Mutating a nanobody against a pantoate--beta-alanine ligase-like protein

Target, a pantoate--beta-alanine ligase-like protein from Mesangiospermae (possibly a single domain): MSLPINKSLSIAKFAVQTGQVSCKELINSVMQEISESGGKIDYAEIEDQESLEAVEEIKKPIVFCIAAWFGKVRLIDDIEISV

Starting nanobody, numbered sequentially rather than by an antibody scheme: QVQLVESGGGLVQPGGSLRLSCAASGSISSDKEYGWYRQAPGKQRELVAHIRRTGRTNYADSVKGRFTISRDNAKNTVYLQMNSLKPEDTAVYYCNERSAAGYGQNGEKRPGYDSWGQGTQVTVSS

This is the structural model for those sequences.
């Protein structure tokens, strides 16, 4: 269904697990992948799992959420990422 | 802006159940997250249950398996079903609507916010 979102979030999970710490760079790369798959980003957000606050650097477990339009269909998904 | 009003609190015996409701004055949004927090006298407010815009839920360890958060967008209401209540669950319970900062298609940043209800008292005592 939302394979581009799920795929991009899974790739982001791998990047964090192998050393990526910048939320902005991670968001930008996922947004680019989704755009290349024909999606239009509505929003992207990374939050700390415990505090529920947006974070700039990934130091503790996070949730990464993406909402995007594919044509007239809006899809949303998230992934939990442990560090 | 949304106004949140909690209800359903009261006095209940240990082992009992209560269902808290949080009514939003506007519509609750599928793009917002909702939570229940509680504060006992002399303690800091703590997260009890949270429901994300994707439907993913999280619970404090002390209530896991006993409490369930849900929402009904058609009724503009968020619920907390509280089962197997214990005296240590005694607190004022607050509903929260929140949105974290996020990024749009062109990298533009959206501000986050929190909105809080006035709270409803839950007392668990024999």
């Amino acid at each position: 269904m939302s394979l581009p979102i799920n795929k991009s979030l899974s790739i982001a999970k791998f990047a964090v697990q192998t050393g990526q710490v910048s939320c902005k760079e991670l968001i930008n790369s996922v947004m680019q992948e989704i755009s290349e798959s024909g999606g239009k980003i509505d929003y992207a957000e990374i939050e700390d799992q415990e505090s529920l606050e947006a974070v700039e650097e990934i130091k503790k477990p996070i949730v990464f959420c993406i909402a995007a339009w594919f044509g007239k269909v809006r899809l949303i998904d998230d992934i939990e990422i442990s560090v | 802006q949304v106004q949140l009003v909690e209800s359903g609190g009261g006095l209940v015996q240990p082992g009992g159940s209560l269902r808290l409701s949080c009514a939003a004055s506007g519509s609750i949004s599928s793009d917002k997250e909702y939570g229940w927090y509680r504060q006992a006298p002399g303690k800091q407010r703590e997260l009890v249950a949270h429901i994300r815009r994707t439907g993913r839920t999280n619970y404090a360890d002390s209530v896991k398996g006993r409490f369930t958060i849900s929402r009904d967008n058609a009724k503009n209401t968020v619920y907390l079903q509280m089962n197997s209540l214990k005296p240590e669950d005694t607190a004022v319970y607050y509903c929260n609507e929140r949105s974290a900062a996020g990024y749009g298609q062109n990298g533009e940043k959206r501000p986050g916010y929190d909105s809080w209800g006035q709270g409803t008292q839950v007392t668990v005592s024999s």

Every structure described here, and every gain, loss or lack of change in binding, was computed rather than measured.

Step 1. The mutation R52T replaced a CDR2 arginine that formed a salt bridge with the target's Glu47 and lay against its Val63. Predicted affinity fell, and the starting design remained the current lead. The variant could not be placed reliably on the target. Threonine is short and neutral, so it probably could neither reach the glutamate nor offset its charge.

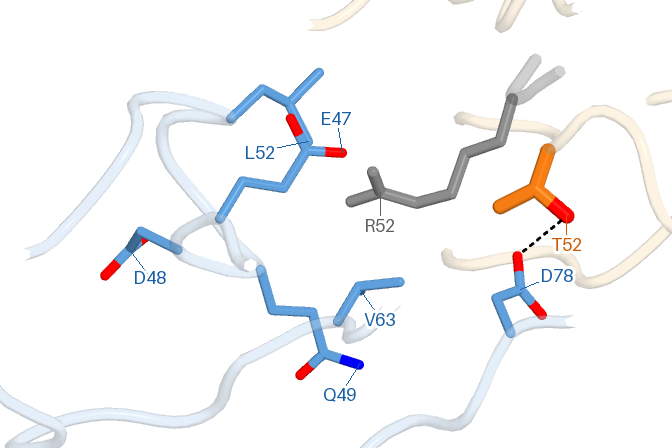
R52T near target Glu47, Leu52 and Val63, with the old side chain in gray, the new one in orange and target residues in blue. The close-ups each come from a single predicted structure, whose polar contacts are dashed; a bond that most other predictions lack is treated as absent in the text.

Step 2. R98S and Y103F were made together in CDR3. Arg98 had paired with the target's Glu47, and both rested on its Leu52 and hydrogen-bonded to that residue's backbone. Tyr103 had touched target Ile27 and shared a backbone-to-backbone hydrogen bond with Ala44. The pair came out far behind in the prediction, with no dependable binding geometry. Serine gives up more chemistry than phenylalanine does, but this step could not separate their effects.

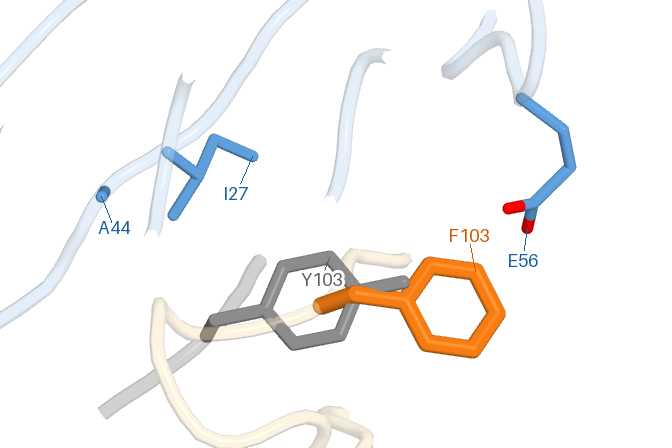
Y103F, overlaid on the earlier design's pose, with target Ile27, Ala44 and Glu56.

Step 3. D31W in CDR1 was combined with Y103I, at the position facing target Ile27. Asp31 had made a hydrogen bond to the target's Tyr43 and a salt bridge with its Arg74, while lying near the like charge of its Asp42. Predicted affinity decreased sharply, and no convincing complex emerged. Lost polar contacts, the bulk of tryptophan or the branching of isoleucine could each have contributed.

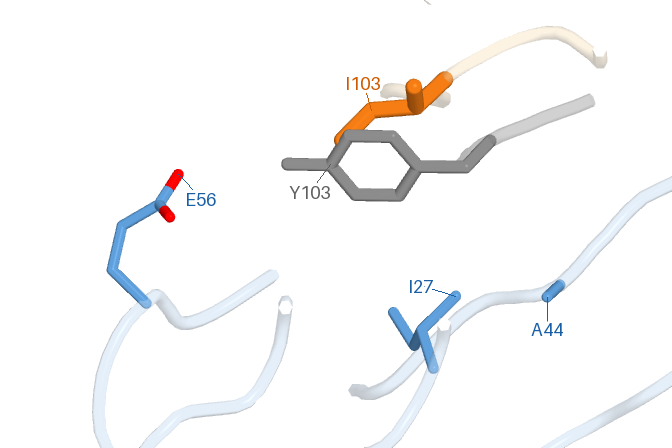
Y103I, superimposed on the earlier pose, beside target Ile27 and Ala44.

Step 4. R98Q changed only the arginine that engaged target Glu47 and Leu52. It was predicted to weaken binding. Gln98 kept the hydrogen bond to the Leu52 backbone but lost the salt bridge and the packing. Elsewhere, the binder's Gln105 lost its hydrogen bond to target Ser35, and its Arg110 the salt bridge with target Asp42. A neutral hydrogen-bond donor apparently did only part of arginine's job.

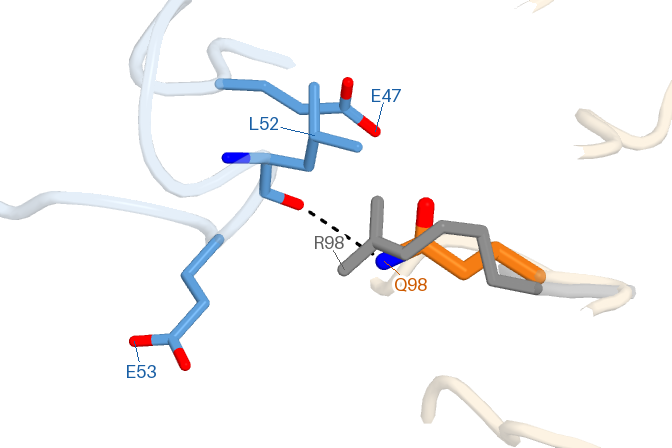
R98Q with target Glu47, Leu52 and Glu53.

Step 5. Y103L put leucine in place of the tyrosine that contacted target Ile27 and Ala44. The mutation was predicted to be harmless but brought no clear gain, and it was not kept. Leu103 preserved both contacts, although binder Asp31 lost its hydrogen bond to target Tyr43 and binder Ala100 no longer met target Glu47. The ring seemed dispensable, plausibly because leucine can also cover a hydrophobic neighbor and the hydrogen bond uses only backbone atoms.

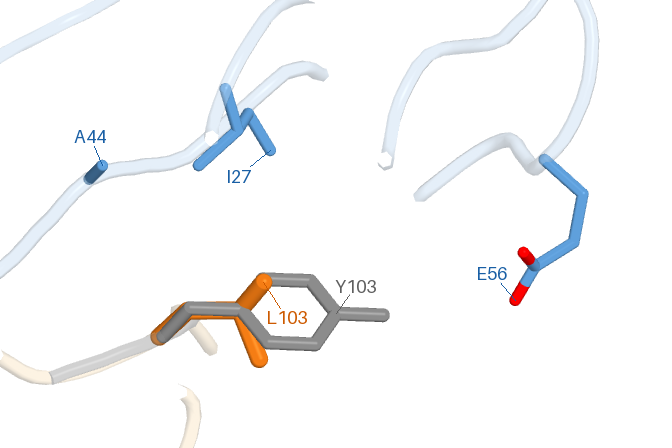
Y103L beside target Ile27, Ala44 and Glu56.

Step 6. R52A and R56M replaced two CDR2 arginines. Arg52 had contacted target Glu47 and Val63, while Arg56 had formed salt bridges with target Asp78 and Glu80. Predicted affinity fell steeply, and the variant's position on the target was uncertain. Removing two positive charges opposite three carboxylates was the likely cause, though the share of each mutation was unknown.

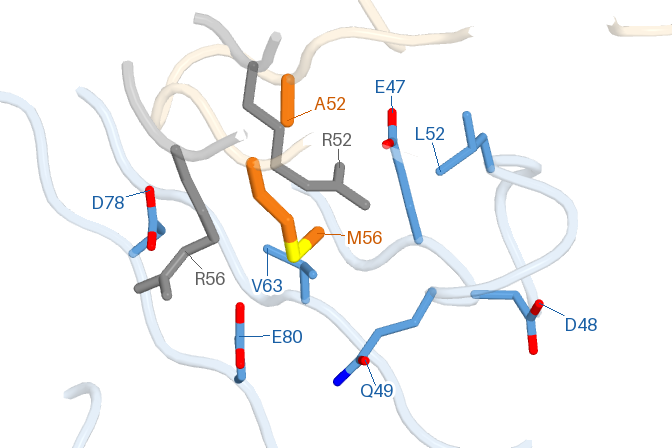
R52A and R56M among target Glu47, Val63, Asp78 and Glu80.

Step 7. A101L and K109R altered CDR3, where Ala101 only grazed target Glu45 and Lys109 had no lasting contact. This variant came out ahead in the prediction and became the current lead. Leu101 made a backbone hydrogen bond to target Tyr43, and Arg109 formed a salt bridge with Glu45. These additions presumably outweighed the loss of binder Asp31's hydrogen bond to Tyr43 and binder Ala100's contact with target Glu47, but neither mutation could be credited alone.

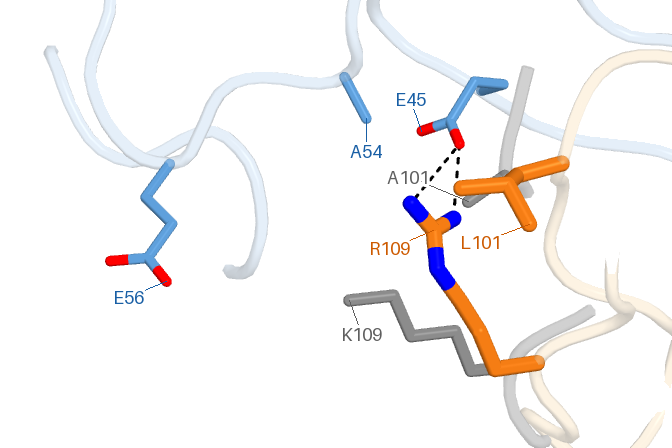
A101L and K109R with target Glu45, Ala54 and Glu56.

Step 8. N58Y replaced a CDR2 asparagine that scarcely reached target Gln49 and Glu80. Predicted affinity rose, and the mutation was carried forward. Tyr58 lay against target Gln49 and Glu50, suggesting that its broad ring covered a loop surface that asparagine was too small to use. Target Tyr43 also regained its hydrogen bond with binder Asp31 and picked up packing from binder Leu101, while Asp31 was no longer close to the like-charged target Asp42.

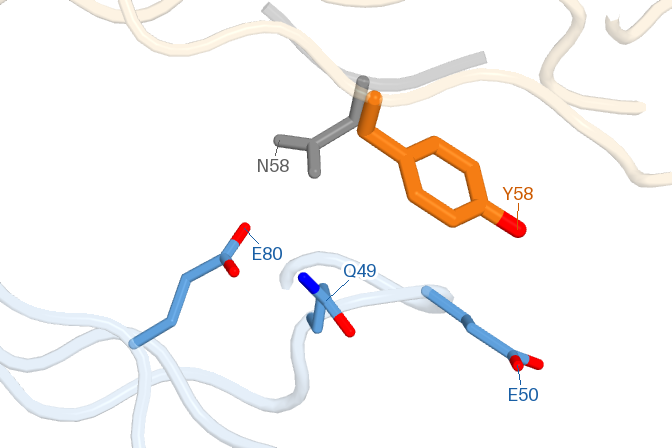
N58Y with target Gln49, Glu50 and Glu80.

Step 9. R98K exchanged one positive side chain for another opposite target Glu47 and Leu52. The exchange was predicted to be very harmful. Lys98 still touched Leu52 but made neither the salt bridge nor the backbone hydrogen bond, and target Tyr43 lost both contacts gained in step 8. Charge alone seemed insufficient. Arginine's flat guanidinium group can donate hydrogen bonds to several partners at once, in a geometry that lysine cannot readily copy.

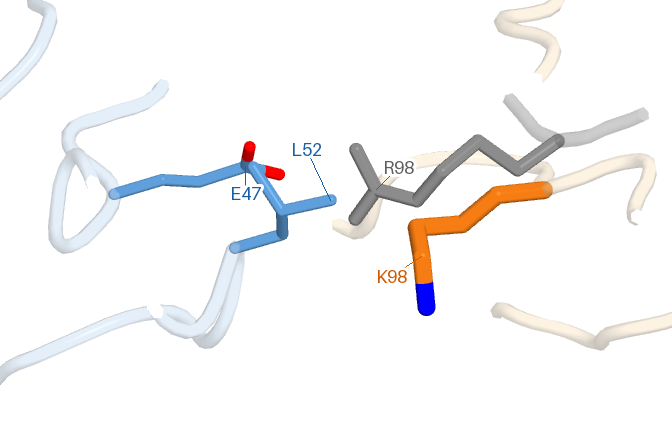
R98K beside target Glu47 and Leu52.

Step 10. R98M was paired with R110N. Arg98 had held target Glu47 and Leu52, and Arg110 had bound target Asp42 through both a salt bridge and a hydrogen bond to its backbone. A large decrease in predicted affinity followed, with no trustworthy model of the complex. Two CDR3 charges facing acidic residues had gone at once, which probably accounted for the result.

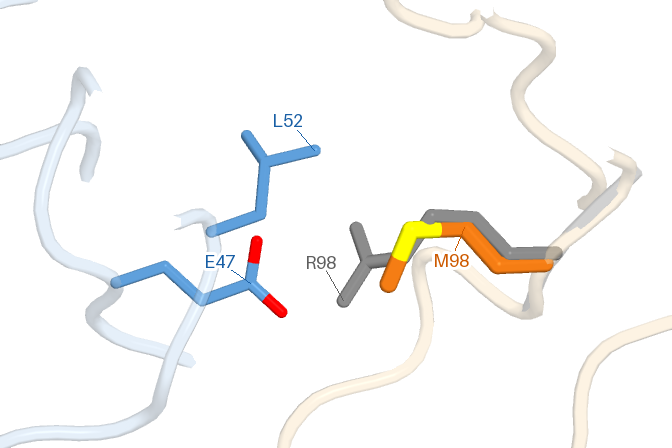
R98M, placed on the earlier design's pose, with target Glu47 and Leu52.

Step 11. T54S removed a methyl group from a CDR2 threonine that nestled against target Ile76, Asp77 and Asp78 and hydrogen-bonded to Asp78. The variant came out behind the current lead in the prediction. Ser54 kept the hydrogen bond but none of the packing, and two contacts with target Tyr43 also disappeared. The methyl group appeared to provide a close fit against this target strand.

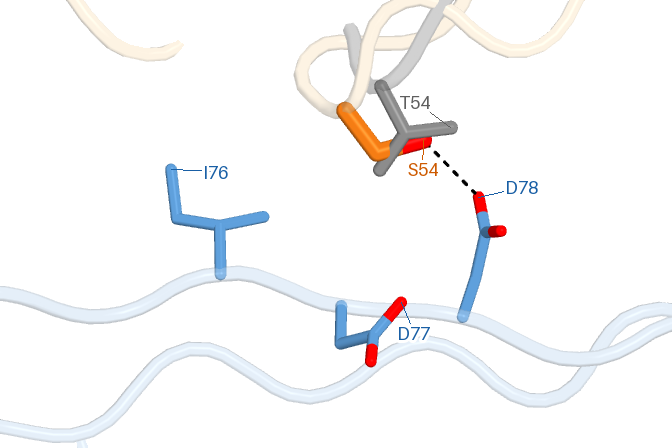
T54S against target Ile76, Asp77 and Asp78.

Step 12. D114T changed a CDR3 aspartate that had no persistent contact with the target. Predicted affinity increased, making this variant the current lead. Thr114 made no steady contact either. Elsewhere, binder Ser30 gained a hydrogen bond to target Arg74, and binder Arg109 lost its salt bridge with target Glu45. The contacts did not clearly explain the gain, although shedding a negative charge may have eased the approach to an acidic surface.

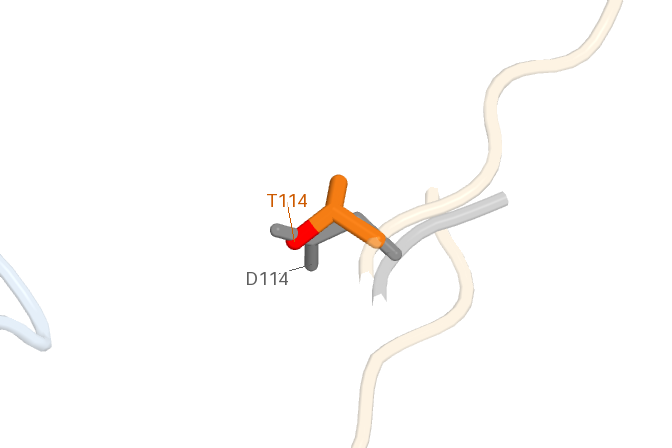
D114T, with no target residue near enough to be drawn.

Step 13. T54S and R98K were combined. In the current lead, Thr54 touched target Asp77 and Asp78, and Arg98 still engaged target Glu47 and Leu52. Together they were predicted to weaken binding greatly. Ser54 kept its hydrogen bond, and this time Lys98 kept both polar contacts, but neither residue retained its packing. Binder Arg56 also shifted a salt bridge from target Glu80 to Asp77. Each mutation had lowered predicted affinity alone, and here polar contacts seemed a poor substitute for the full fit.

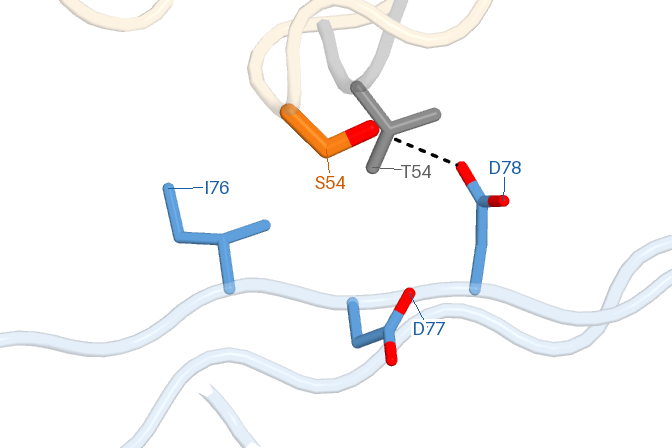
T54S with the target's Ile76, Asp77 and Asp78.

Step 14. R98K, at the contact with target Glu47 and Leu52, was joined by G104P, at a CDR3 glycine that brushed target Met31, Ile41 and Asp42. Predicted affinity fell a long way. Lys98 paired with target Glu45 and Glu47 and touched Leu52, but missed the backbone hydrogen bond. Pro104 only skimmed Met31, and neighboring Gln105 lost its bond to target Ser35. New contacts from binder Gln105 and Arg109 evidently did not compensate. Lysine again reproduced only part of arginine's role, and proline may also have distorted the loop.

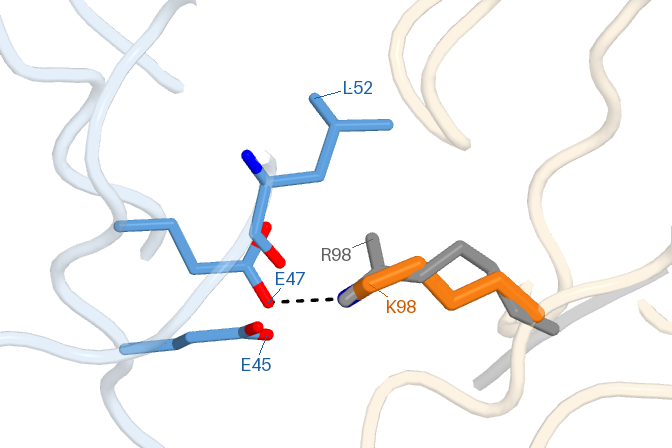
R98K with target Glu45, Glu47 and Leu52.

Step 15. T54S and G104P changed the threonine resting on target Asp77 and Asp78 and the glycine near target Met31. The combination was predicted to be strongly harmful. Ser54 again kept only its hydrogen bond, Pro104 made just glancing contacts, and binder Ser30 and Asp31 lost their hydrogen bonds to target Arg74 and Tyr43. Proline's restricted backbone may have added to the cost of serine, although G104P was never tested alone.

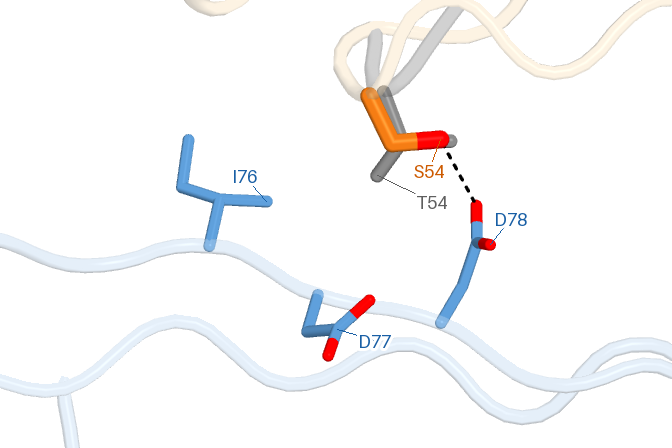
T54S next to target Ile76, Asp77 and Asp78.

Step 16. G102E gave a side chain to a CDR3 glycine that lightly touched target Ala44 and Glu45. The variant came out far behind in the prediction. Glu102 settled against target Tyr43, while binder Leu101 lost its contact with that residue and binder Ser30 its bond to target Arg74. Glutamate may have displaced the leucine, and it brought a negative charge to an already acidic strand.

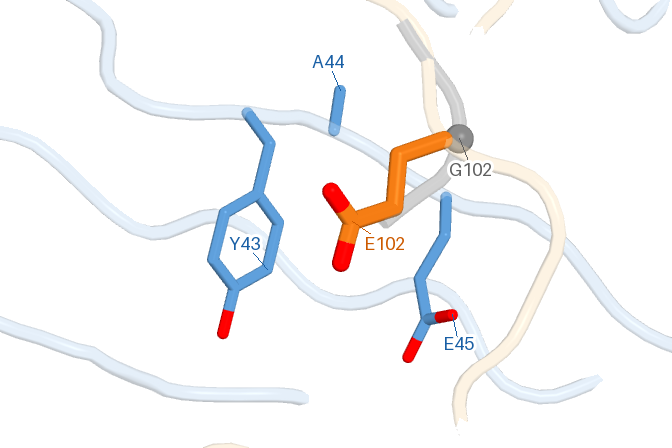
G102E with target Tyr43, Ala44 and Glu45.

Step 17. R98Y and Y103F replaced the arginine bound to target Glu47 and Leu52 and the tyrosine beside target Ile27 and Ala44. Predicted affinity decreased greatly, and no reliable arrangement of the two proteins was found. Tyrosine cannot supply arginine's positive charge, which fitted the earlier results at position 98, but a contribution from Phe103 could not be excluded.

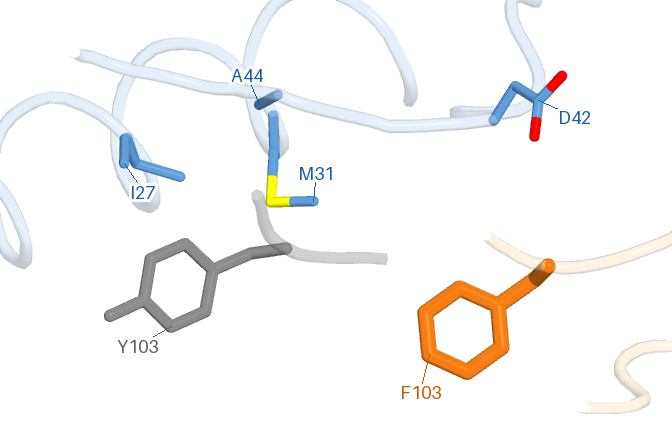
Y103F, overlaid on the earlier pose, with target Ile27, Met31, Asp42 and Ala44.

Step 18. L101I swapped the leucine lying against target Tyr43 for its isomer. Predicted affinity fell, and leucine was retained. Ile101 lost the Tyr43 contact and only grazed target Glu45, and the bond between binder Ser30 and target Arg74 disappeared. Shape probably mattered more than hydrophobicity, since isoleucine branches closer to the backbone and places its bulk differently.

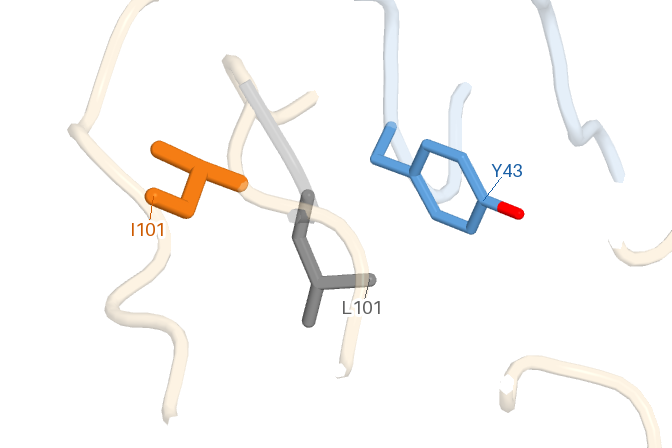
L101I beside target Tyr43.

The best design was the lead from step 12, carrying N58Y, A101L, K109R and D114T. It came out far ahead of the starting nanobody in the prediction, and its interface was modelled with confidence.

Final sequence: QVQLVESGGGLVQPGGSLRLSCAASGSISSDKEYGWYRQAPGKQRELVAHIRRTGRTYYADSVKGRFTISRDNAKNTVYLQMNSLKPEDTAVYYCNERSALGYGQNGERRPGYTSWGQGTQVTVSS

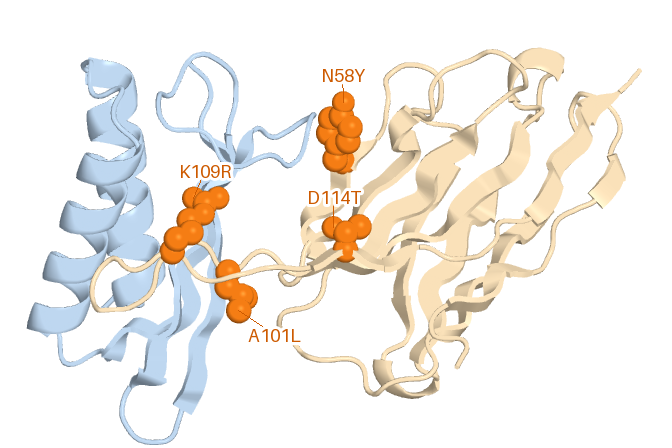
The whole final complex, with the target in pale blue, the binder in pale orange and the side chains that differ from the start as orange spheres.

Against this largely acidic site, the predictions favored a binder with well-placed arginines: Arg52 and Arg98 at target Glu47, Arg56 at target Asp78 and Glu80, and Arg110 at target Asp42. The evidence was strongest for Arg98, where no replacement, even lysine, supplied the salt bridge, backbone hydrogen bond and packing together. Arg56 and Arg110 were changed only alongside other residues, as was Asp31, the partner of target Tyr43 and Arg74, so their individual importance was less certain.

Around these charges, the predictions favored closely fitting side chains on the binder: threonine at 54 against target Asp77 and Asp78, tyrosine at 58 over target Gln49 and Glu50, and leucine at 101 against target Tyr43. Position 103 accepted either tyrosine or leucine beside target Ile27. Binder Arg53 and Gln105 also carried part of the modelled interface but were not varied, and neutral threonine was preferred to aspartate at 114. The changes to avoid, by these predictions, were removing the interface arginines, trimming Thr54, moving the branch of Leu101, putting glutamate at 102 and, more tentatively, putting proline at 104.